User: The target is a YCII-related domain-containing protein from Actinomycetes.

Target sequence: MQYLVSVIDELTGSATPAEMAAINAFNDRIRAEGHWVFAGGLAAPSTATVVDGRDGEPILTDGPFLESKEFLAGFWIIEAPDLDVAIRLAAEGSKHCNRRVEVRPFLVG

Starting nanobody: QVQLVETGGGLVQPGGSLRLSCTASGFPLIFNIITWYRQAPGKQRELVAVIEVLTGDTNYTDSVRGRFTISRDNTKNMVYLQMNSLKPEDTAVYYCNVFFQGSWGQGTQVTVSS

A model of the two together, with the target as the first chain:
């Protein structure tokens, strides 16, 4: 089963060099263990554009769709046999990022 | 999955200089954080330098601060590591990587020896 593990941040400030190294090492390990599907860091919310194409010409609005102190800074998509394993991996990711993470299962098709 | 290509390594005498290059094909570096690492024989891979490509903001490990400079050229989709005042302890394979999602490439060998 696949899970989205979202990294939650309050500042656009980057991870420290030590945190970056720990995250890279964690990513190498979960790739080797077969838990990796995809991961990405996201640029600051100020780079976002909201696109609304529901009615005729698309409407474009600069900034994130939600003005909030907290925002999505990055994410993993992981493969795990169950939620207990997914939470254990997410807890390791949270420690290495020095940030809170949210675990959400993908819809099962 | 995301992998960068390193070039520019070689043999150099102590006190010499080298410039390493890091490039991607198929995606722009501009919204990414690019890291340089090095791994000496029998040692763990260690982070050396970081650049937030969009802003140009940089950071360095203490052992290279003032000697190494990370920079970018967004028109060429390139990131560079300029290494000056090289010492024998800088001998290692050097890797660049996209922070968070990148995979390790082959790296480029830097050897500092008389």
């Amino acid at each position: 089963m696949q899970y989205l593990v979202s990294v939650i941040d309050e500042l656009t400030g980057s991870a420290t060099p030590a945190e970056m190294a720990a995250i890279n090492a964690f990513n190498d390990r979960i790739r080797a263990e077969g838990h990796w599907v995809f991961a990405g860091g996201l640029a600051a919310p100020s780079t976002a554009t909201v696109v609304d194409g529901r009615d005729g010409e698309p409407i474009l609005t600069d900034g994130p769709f939600l003005e909030s102190k907290e925002f999505l800074a990055g994410f993993w998509i992981i493969e795990a046999p169950d939620l207990d394993v997914a939470i254990r991996l997410a807890a390791e990711g949270s420690k290495h990022c020095n940030r809170r993470v949210e675990v959400r299962p993908f819809l099962v098709g | 999955q995301v992998q960068l290509v390193e070039t520019g390594g070689g043999l150099v005498q102590p006190g010499g200089s080298l410039r390493l290059s890091c490039t991607a094909s198929g995606f722009p570096l501009i919204f990414n954080i690019i890291t340089w690492y090095r791994q000496a024989p029998g040692k763990q891979r260690e982070l050396v330098a970081v650049i937030e490509v969009l802003t140009g903001d940089t950071n360095y490990t203490d052992s290279v601060r003032g000697r190494f400079t990370i920079s970018r050229d967004n028109t060429k989709n390139m990131v560079y590591l300029q290494m000056n005042s090289l010492k024998p302890e800088d001998t290692a394979v050097y890797y660049c990587n996209v922070f968070f999602q990148g995979s390790w490439g082959q790296g480029t060998q830097v050897t500092v020896s008389s």

All structures and binding effects here are computed, not measured.

The first trial swaps P28->S, Q101->G and G102->S in the binder. P28 has no steady contact, the backbones of Q101 and G102 hydrogen-bond to target R31, and Q101 rests against target G40. Would this hurt the binder's grip?

Reply: Yes, predicted binding is much weaker, with no reliable pose. The two CDR3 swaps may disturb the backbone shape that meets target R31. The starting design remains the baseline.

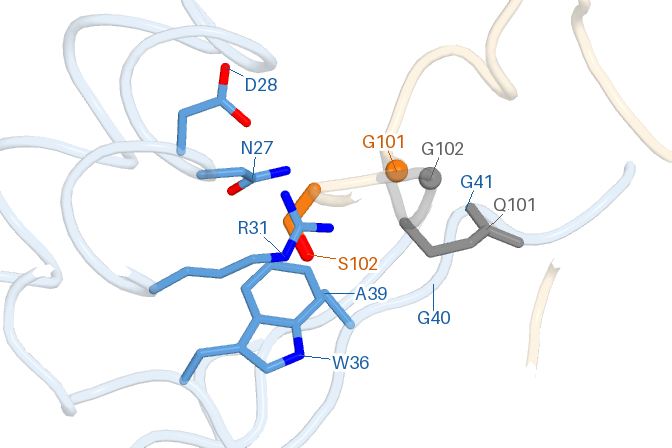
Q101->G and G102->S overlaid on the earlier pose near target R31 and G40, with old side chains gray, new ones orange and target residues blue. Each close-up shows one of several predicted models, with close polar atoms joined by dashes; the text follows the consensus of the predictions, so the two can differ.

User: Evaluate N59->I, F99->W and S103->D. N59 lies against target P17, F99 covers target M20 and I23, and S103 grazes target R31.

Reply: Predicted affinity decreases. The variant has no dependable placement, so contacts cannot show which swap is responsible.

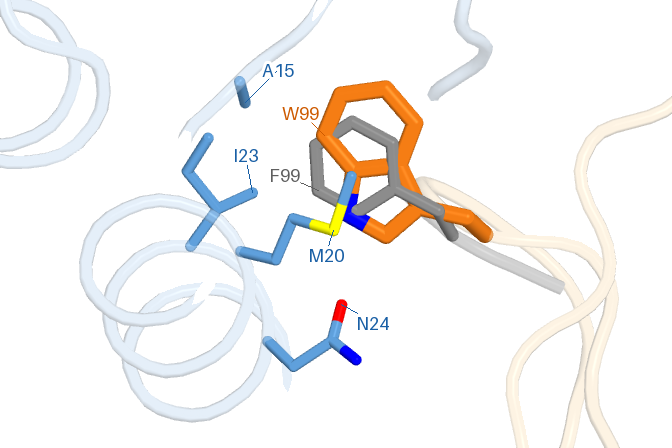
F99->W beside target A15, M20 and I23.

User: Take F31->L, F99->I and F100->I. F31 brushes target A43, F99 meets target M20 and I23, and F100 sits in a pocket of target V7, I23, G40, G41, F75 and W76. Does this retain, exceed or fall short of baseline binding?

Reply: It is predicted to fall far short. Smaller, branched isoleucines probably cannot replace the broad rings in CDR3.

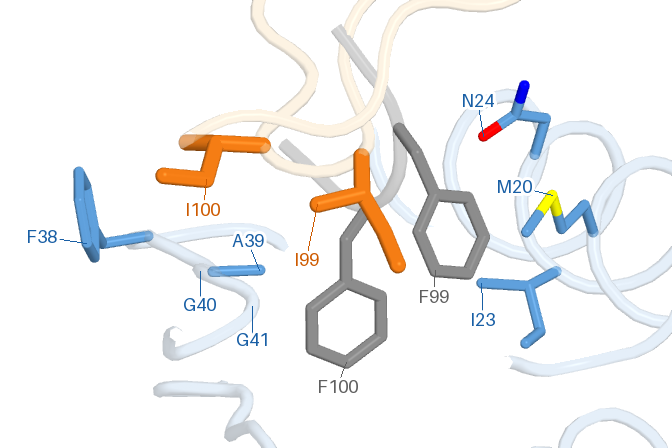
F99->I and F100->I overlaid on the earlier pose near target M20, I23 and G40.

User: Imagine only G102->V, at the glycine whose backbone bonds to target R31. How would affinity compare?

Reply: It is expected to be much lower, and no clear pose emerges. Within this version of CDR3, valine may crowd the target or restrict a bend that glycine allows.

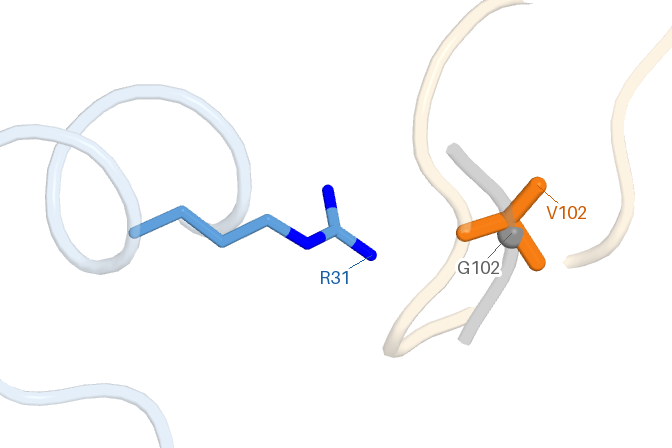
G102->V overlaid on the earlier pose beside target R31.

User: How should I33->L, L54->S and F100->M rank against the baseline? I33 contacts target M20, L54 skims target T47, and F100 occupies the pocket.

Reply: Far below it in predicted binding. Flexible methionine may fill the pocket less well than a flat ring, though that swap is not isolated.

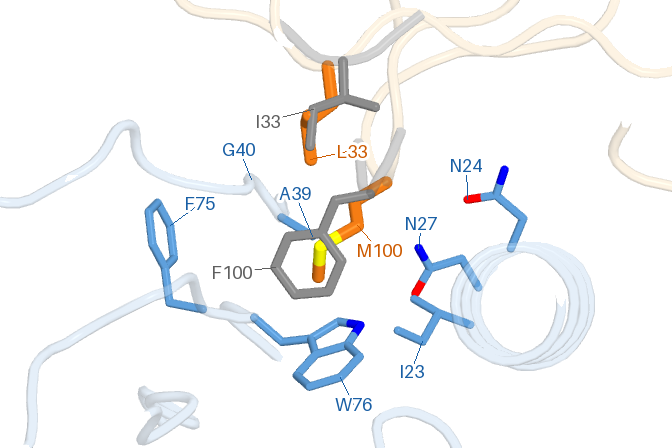
F100->M and I33->L with target I23, F75 and W76.

User: Is the binder improved by F100->T, G102->D and S103->Y? These replace the pocket ring and two residues touching target R31.

Reply: It appears not; computed binding worsens sharply. Threonine probably underfills the pocket, and the larger residues after it may strain the loop.

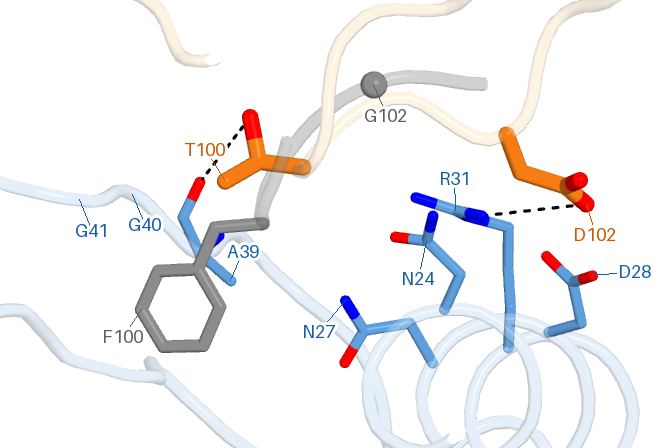
F100->T and G102->D near target N27, D28 and R31.

User: Would S103->D alone, where serine just reaches target R31, hurt the grip?

Reply: No, predicted binding holds about steady. D103 forms a salt bridge with target R31, and binder L47 replaces I33 against target M20. However, binder G102 loses its bond to R31 and W104 its packing against target D28. The gains and losses may cancel, and the swap is not kept.

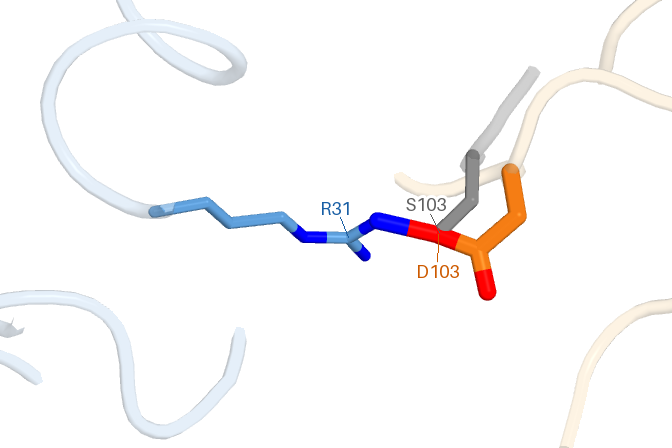
S103->D beside target R31.

User: Evaluate V53->T, D57->E and Q101->P. The two CDR2 residues make no lasting contact, while Q101 meets target R31 and G40.

Reply: Modelled affinity decreases greatly. Proline restricts the backbone and lacks an amide hydrogen, so it may disrupt the hydrogen bonding of CDR3.

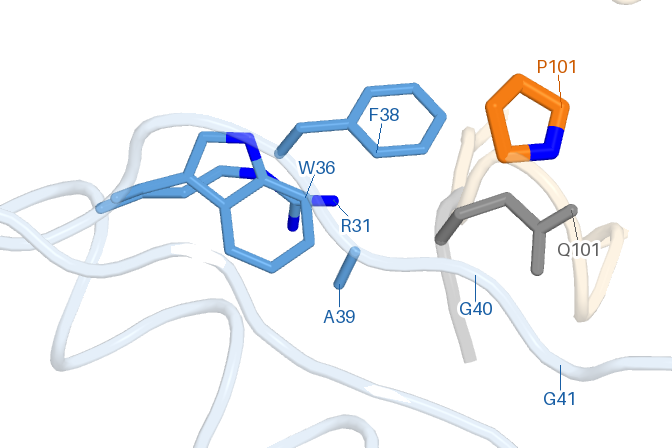
Q101->P overlaid on the earlier pose near target R31, A39 and G40.

User: F100->Y adds a hydroxyl to the ring beside target V7, F75 and W76. Does it retain, exceed or fall short of baseline binding?

Reply: It falls short in the predictions, without a settled pose. Burying a polar hydroxyl in this largely nonpolar pocket is probably costly.

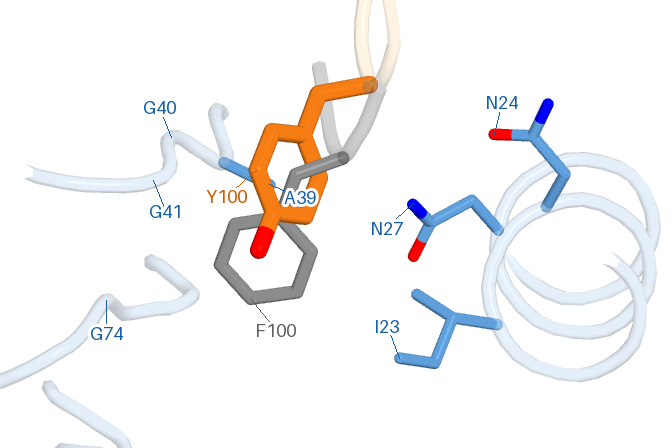
F100->Y among target I23, G40, G41 and G74.

User: Imagine N32->Q, E52->D and G102->S. N32 has no stable contact, E52 hydrogen-bonds to target S14, and G102 to target R31. How would affinity compare?

Reply: Predicted affinity is lower. Either bond could suffer, but the pose is too uncertain to tell.

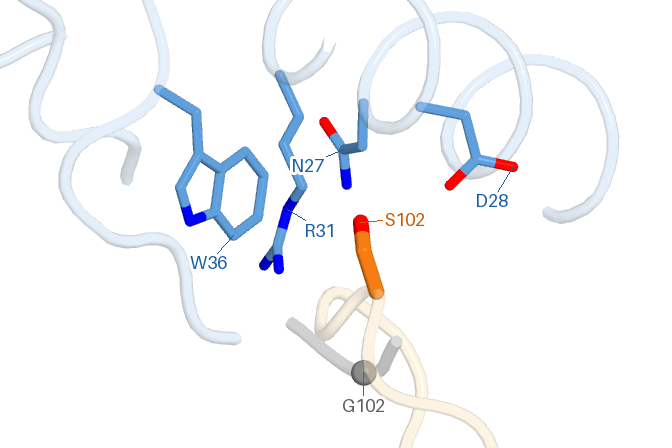
G102->S near target N27, D28, R31 and W36.

User: How should E52->D rank alone, changing just the CDR2 partner of target S14?

Reply: Below the baseline in predicted binding. Aspartate keeps the charge but is one carbon shorter, so it may not reach that serine.

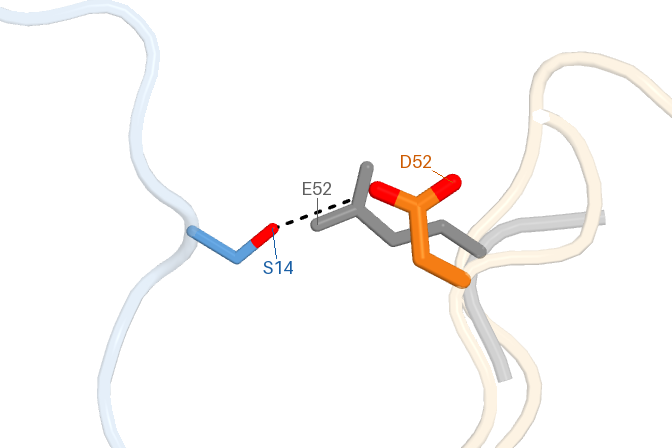
E52->D beside target S14.

User: Is the binder improved by N97->Q, F99->W and F100->W? N97 grazes target N24, F99 covers target M20 and I23, and F100 fills the pocket.

Reply: It appears so; predicted binding strengthens, and this becomes the baseline. Q97 hydrogen-bonds to target N24. W99 adds contact with target A15 and a bond to the backbone of target M20, while W100 extends to target A39 and G74.

The binder's backbone at 98 and 100 also bonds to target N24, and Q101 to the backbone of target A39, although binder Y37 and G102 lose their hydrogen bonds. The larger rings probably fit the surface more fully, but no single swap can take the credit.

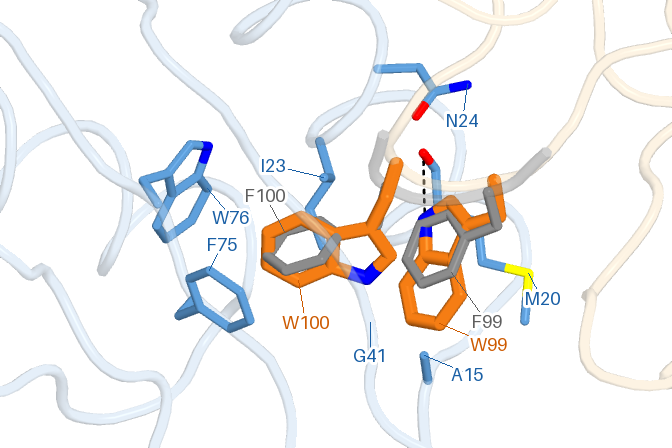
F99->W and F100->W with target A15, M20, I23, F75 and W76.

User: Would T35->I, E52->P and G102->V hurt the grip? In this baseline T35 brushes target M20, E52 has no steady partner, and G102 skims target N24 and D28.

Reply: No, they are predicted to improve it, and all three join the baseline. I35 in CDR1 presses against target M20, V102 nestles against target N27, R31 and W36, and P52 makes no steady contact. Binder Y37 regains its bond to target N24 as Q97 and W100 lose theirs, and binder R45 pairs with target D28.

Added nonpolar packing may explain the gain. G102->V alone is strongly unfavorable in the starting design, so its fit probably depends on the surrounding swaps.

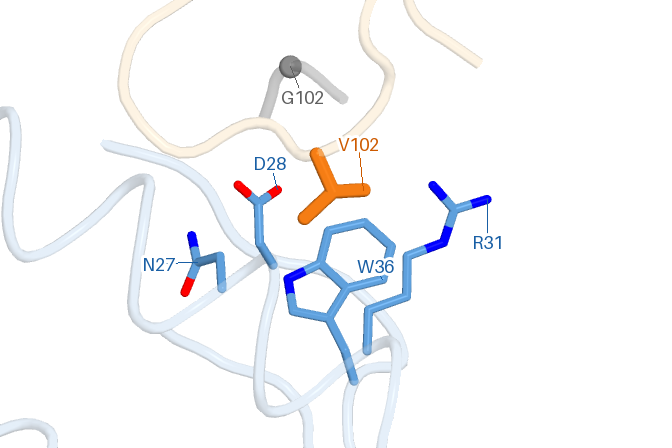
G102->V near target N27, R31 and W36, with the old binder overlaid on the new pose.

User: Evaluate I35->T, W99->F and W100->F, which restore starting residues. I35 and W99 both contact target M20, and W100 fills the pocket.

Reply: Predicted affinity drops steeply. The smaller side chains probably give up packing, and they may leave binder V102 poorly accommodated.

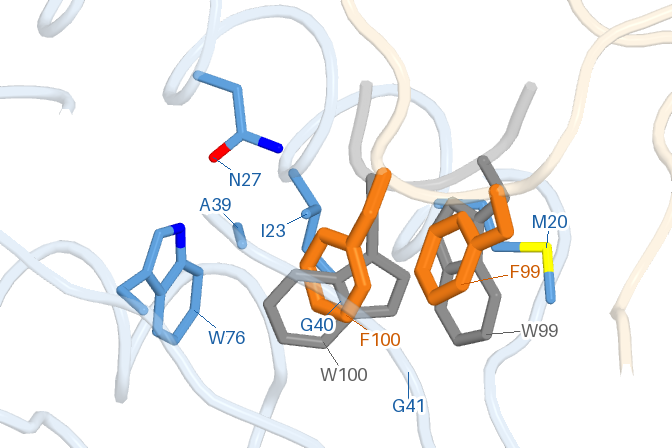
W99->F and W100->F near target M20, I23 and W76.

User: Does N59->I, at the CDR2 residue lying against target P17, retain, exceed or fall short of baseline binding?

Reply: It roughly retains it in the predictions. I59 only grazes target P17, and binder I33 loses its packing against target M20. Extra hydrophobicity seems to offer little here, and N59 stays.

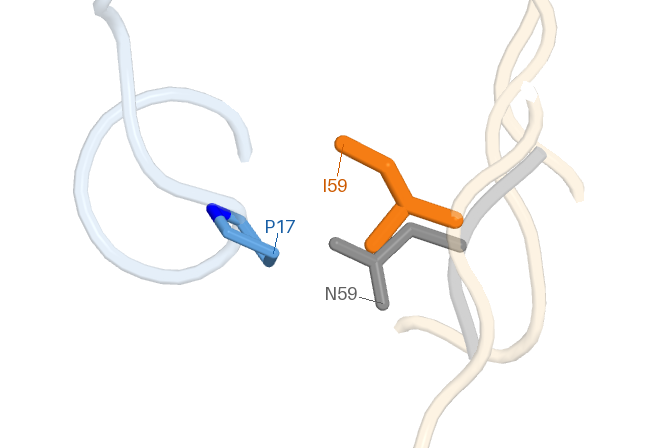
N59->I beside target P17.

User: Imagine S103->D on this baseline, where serine again lightly touches target R31. How would affinity compare?

Reply: Predicted affinity is higher, and the swap is kept. D103 forms a salt bridge with target R31, this time with no contacts lost elsewhere. The remodelled CDR3 may let the charges pair without disturbing their neighbors.

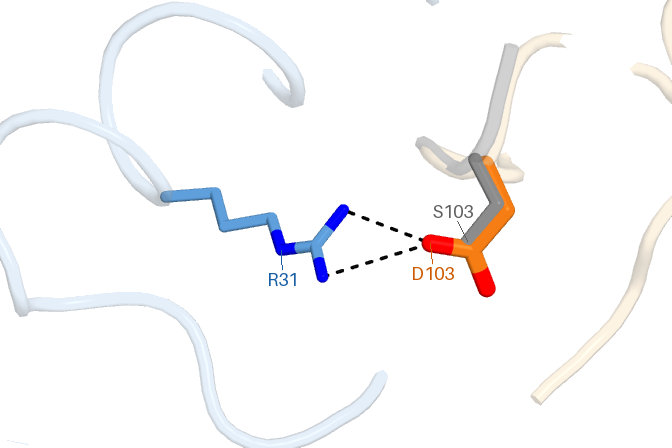
S103->D with target R31.

User: How should I35->Y, V50->L and V102->F rank? I35 and V50 lean on target M20, and V102 on target N27, R31 and W36.

Reply: Far below the baseline in predicted binding, with no reliable pose. All three add bulk at occupied sites, so crowding is a plausible cause.

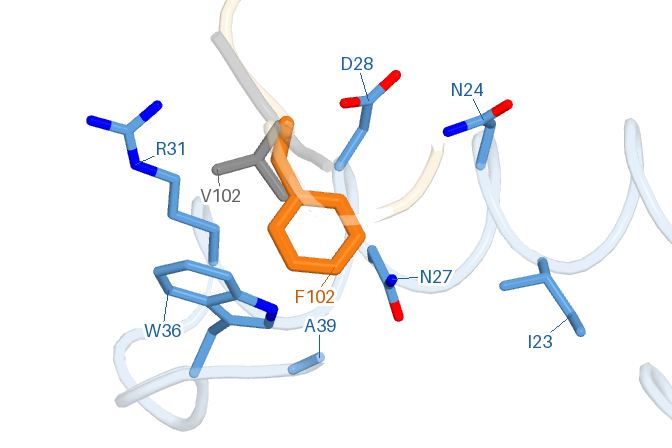
V102->F overlaid on the earlier pose near target N27, R31 and W36.

User: Is the binder improved by W100->T? W100 spans the pocket, and its backbone bonds to target N27.

Reply: It appears not; modelled binding is far worse. Small, polar threonine probably leaves most of the pocket empty.

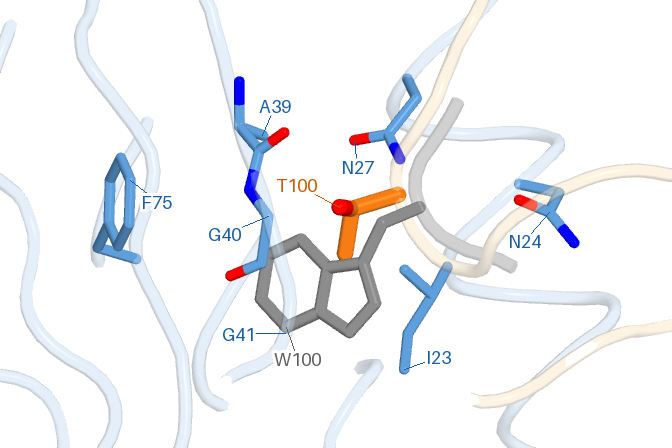
W100->T among target I23, G40, G41 and F75.

User: Which design is best overall, and what does this target want?

Reply: The best carries T35->I, E52->P, N97->Q, F99->W, F100->W, G102->V and S103->D. It has a confidently modelled interface and is predicted to bind far better than the start.

Final sequence: QVQLVETGGGLVQPGGSLRLSCTASGFPLIFNIIIWYRQAPGKQRELVAVIPVLTGDTNYTDSVRGRFTISRDNTKNMVYLQMNSLKPEDTAVYYCQVWWQVDWGQGTQVTVSS

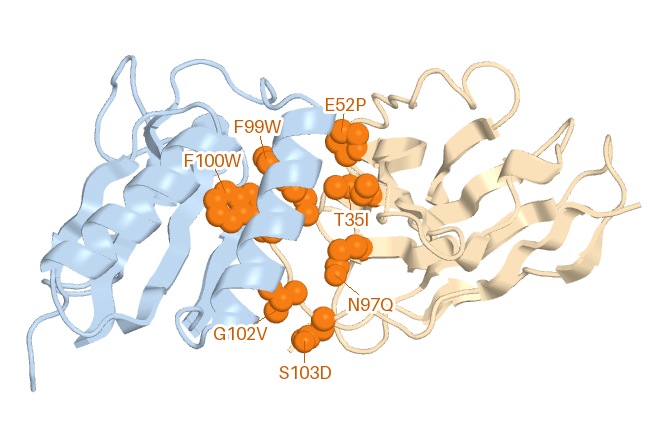
The whole final complex, with the target pale blue, the binder pale orange and side chains that differ from the start as orange spheres.

The predictions favor an interface carried by CDR3. Tryptophan at binder position 100 fills the pocket between the target's helix and strands, while tryptophan at 99 covers target M20 and I23. Compact nonpolar residues at binder positions 33, 35 and 50 surround that methionine. With this core in place, valine at 102 and aspartate at 103 suit target R31, and framework residues Y37 and W104 hydrogen-bond to target N24 and D28, respectively.

The predictions disfavor threonine or tyrosine at 100, and valine at 102 without the supporting swaps. Less directly, combined swaps argue against nonaromatic residues at 99 and 100, glycine or proline at 101, and extra bulk at 35, 50 and 102.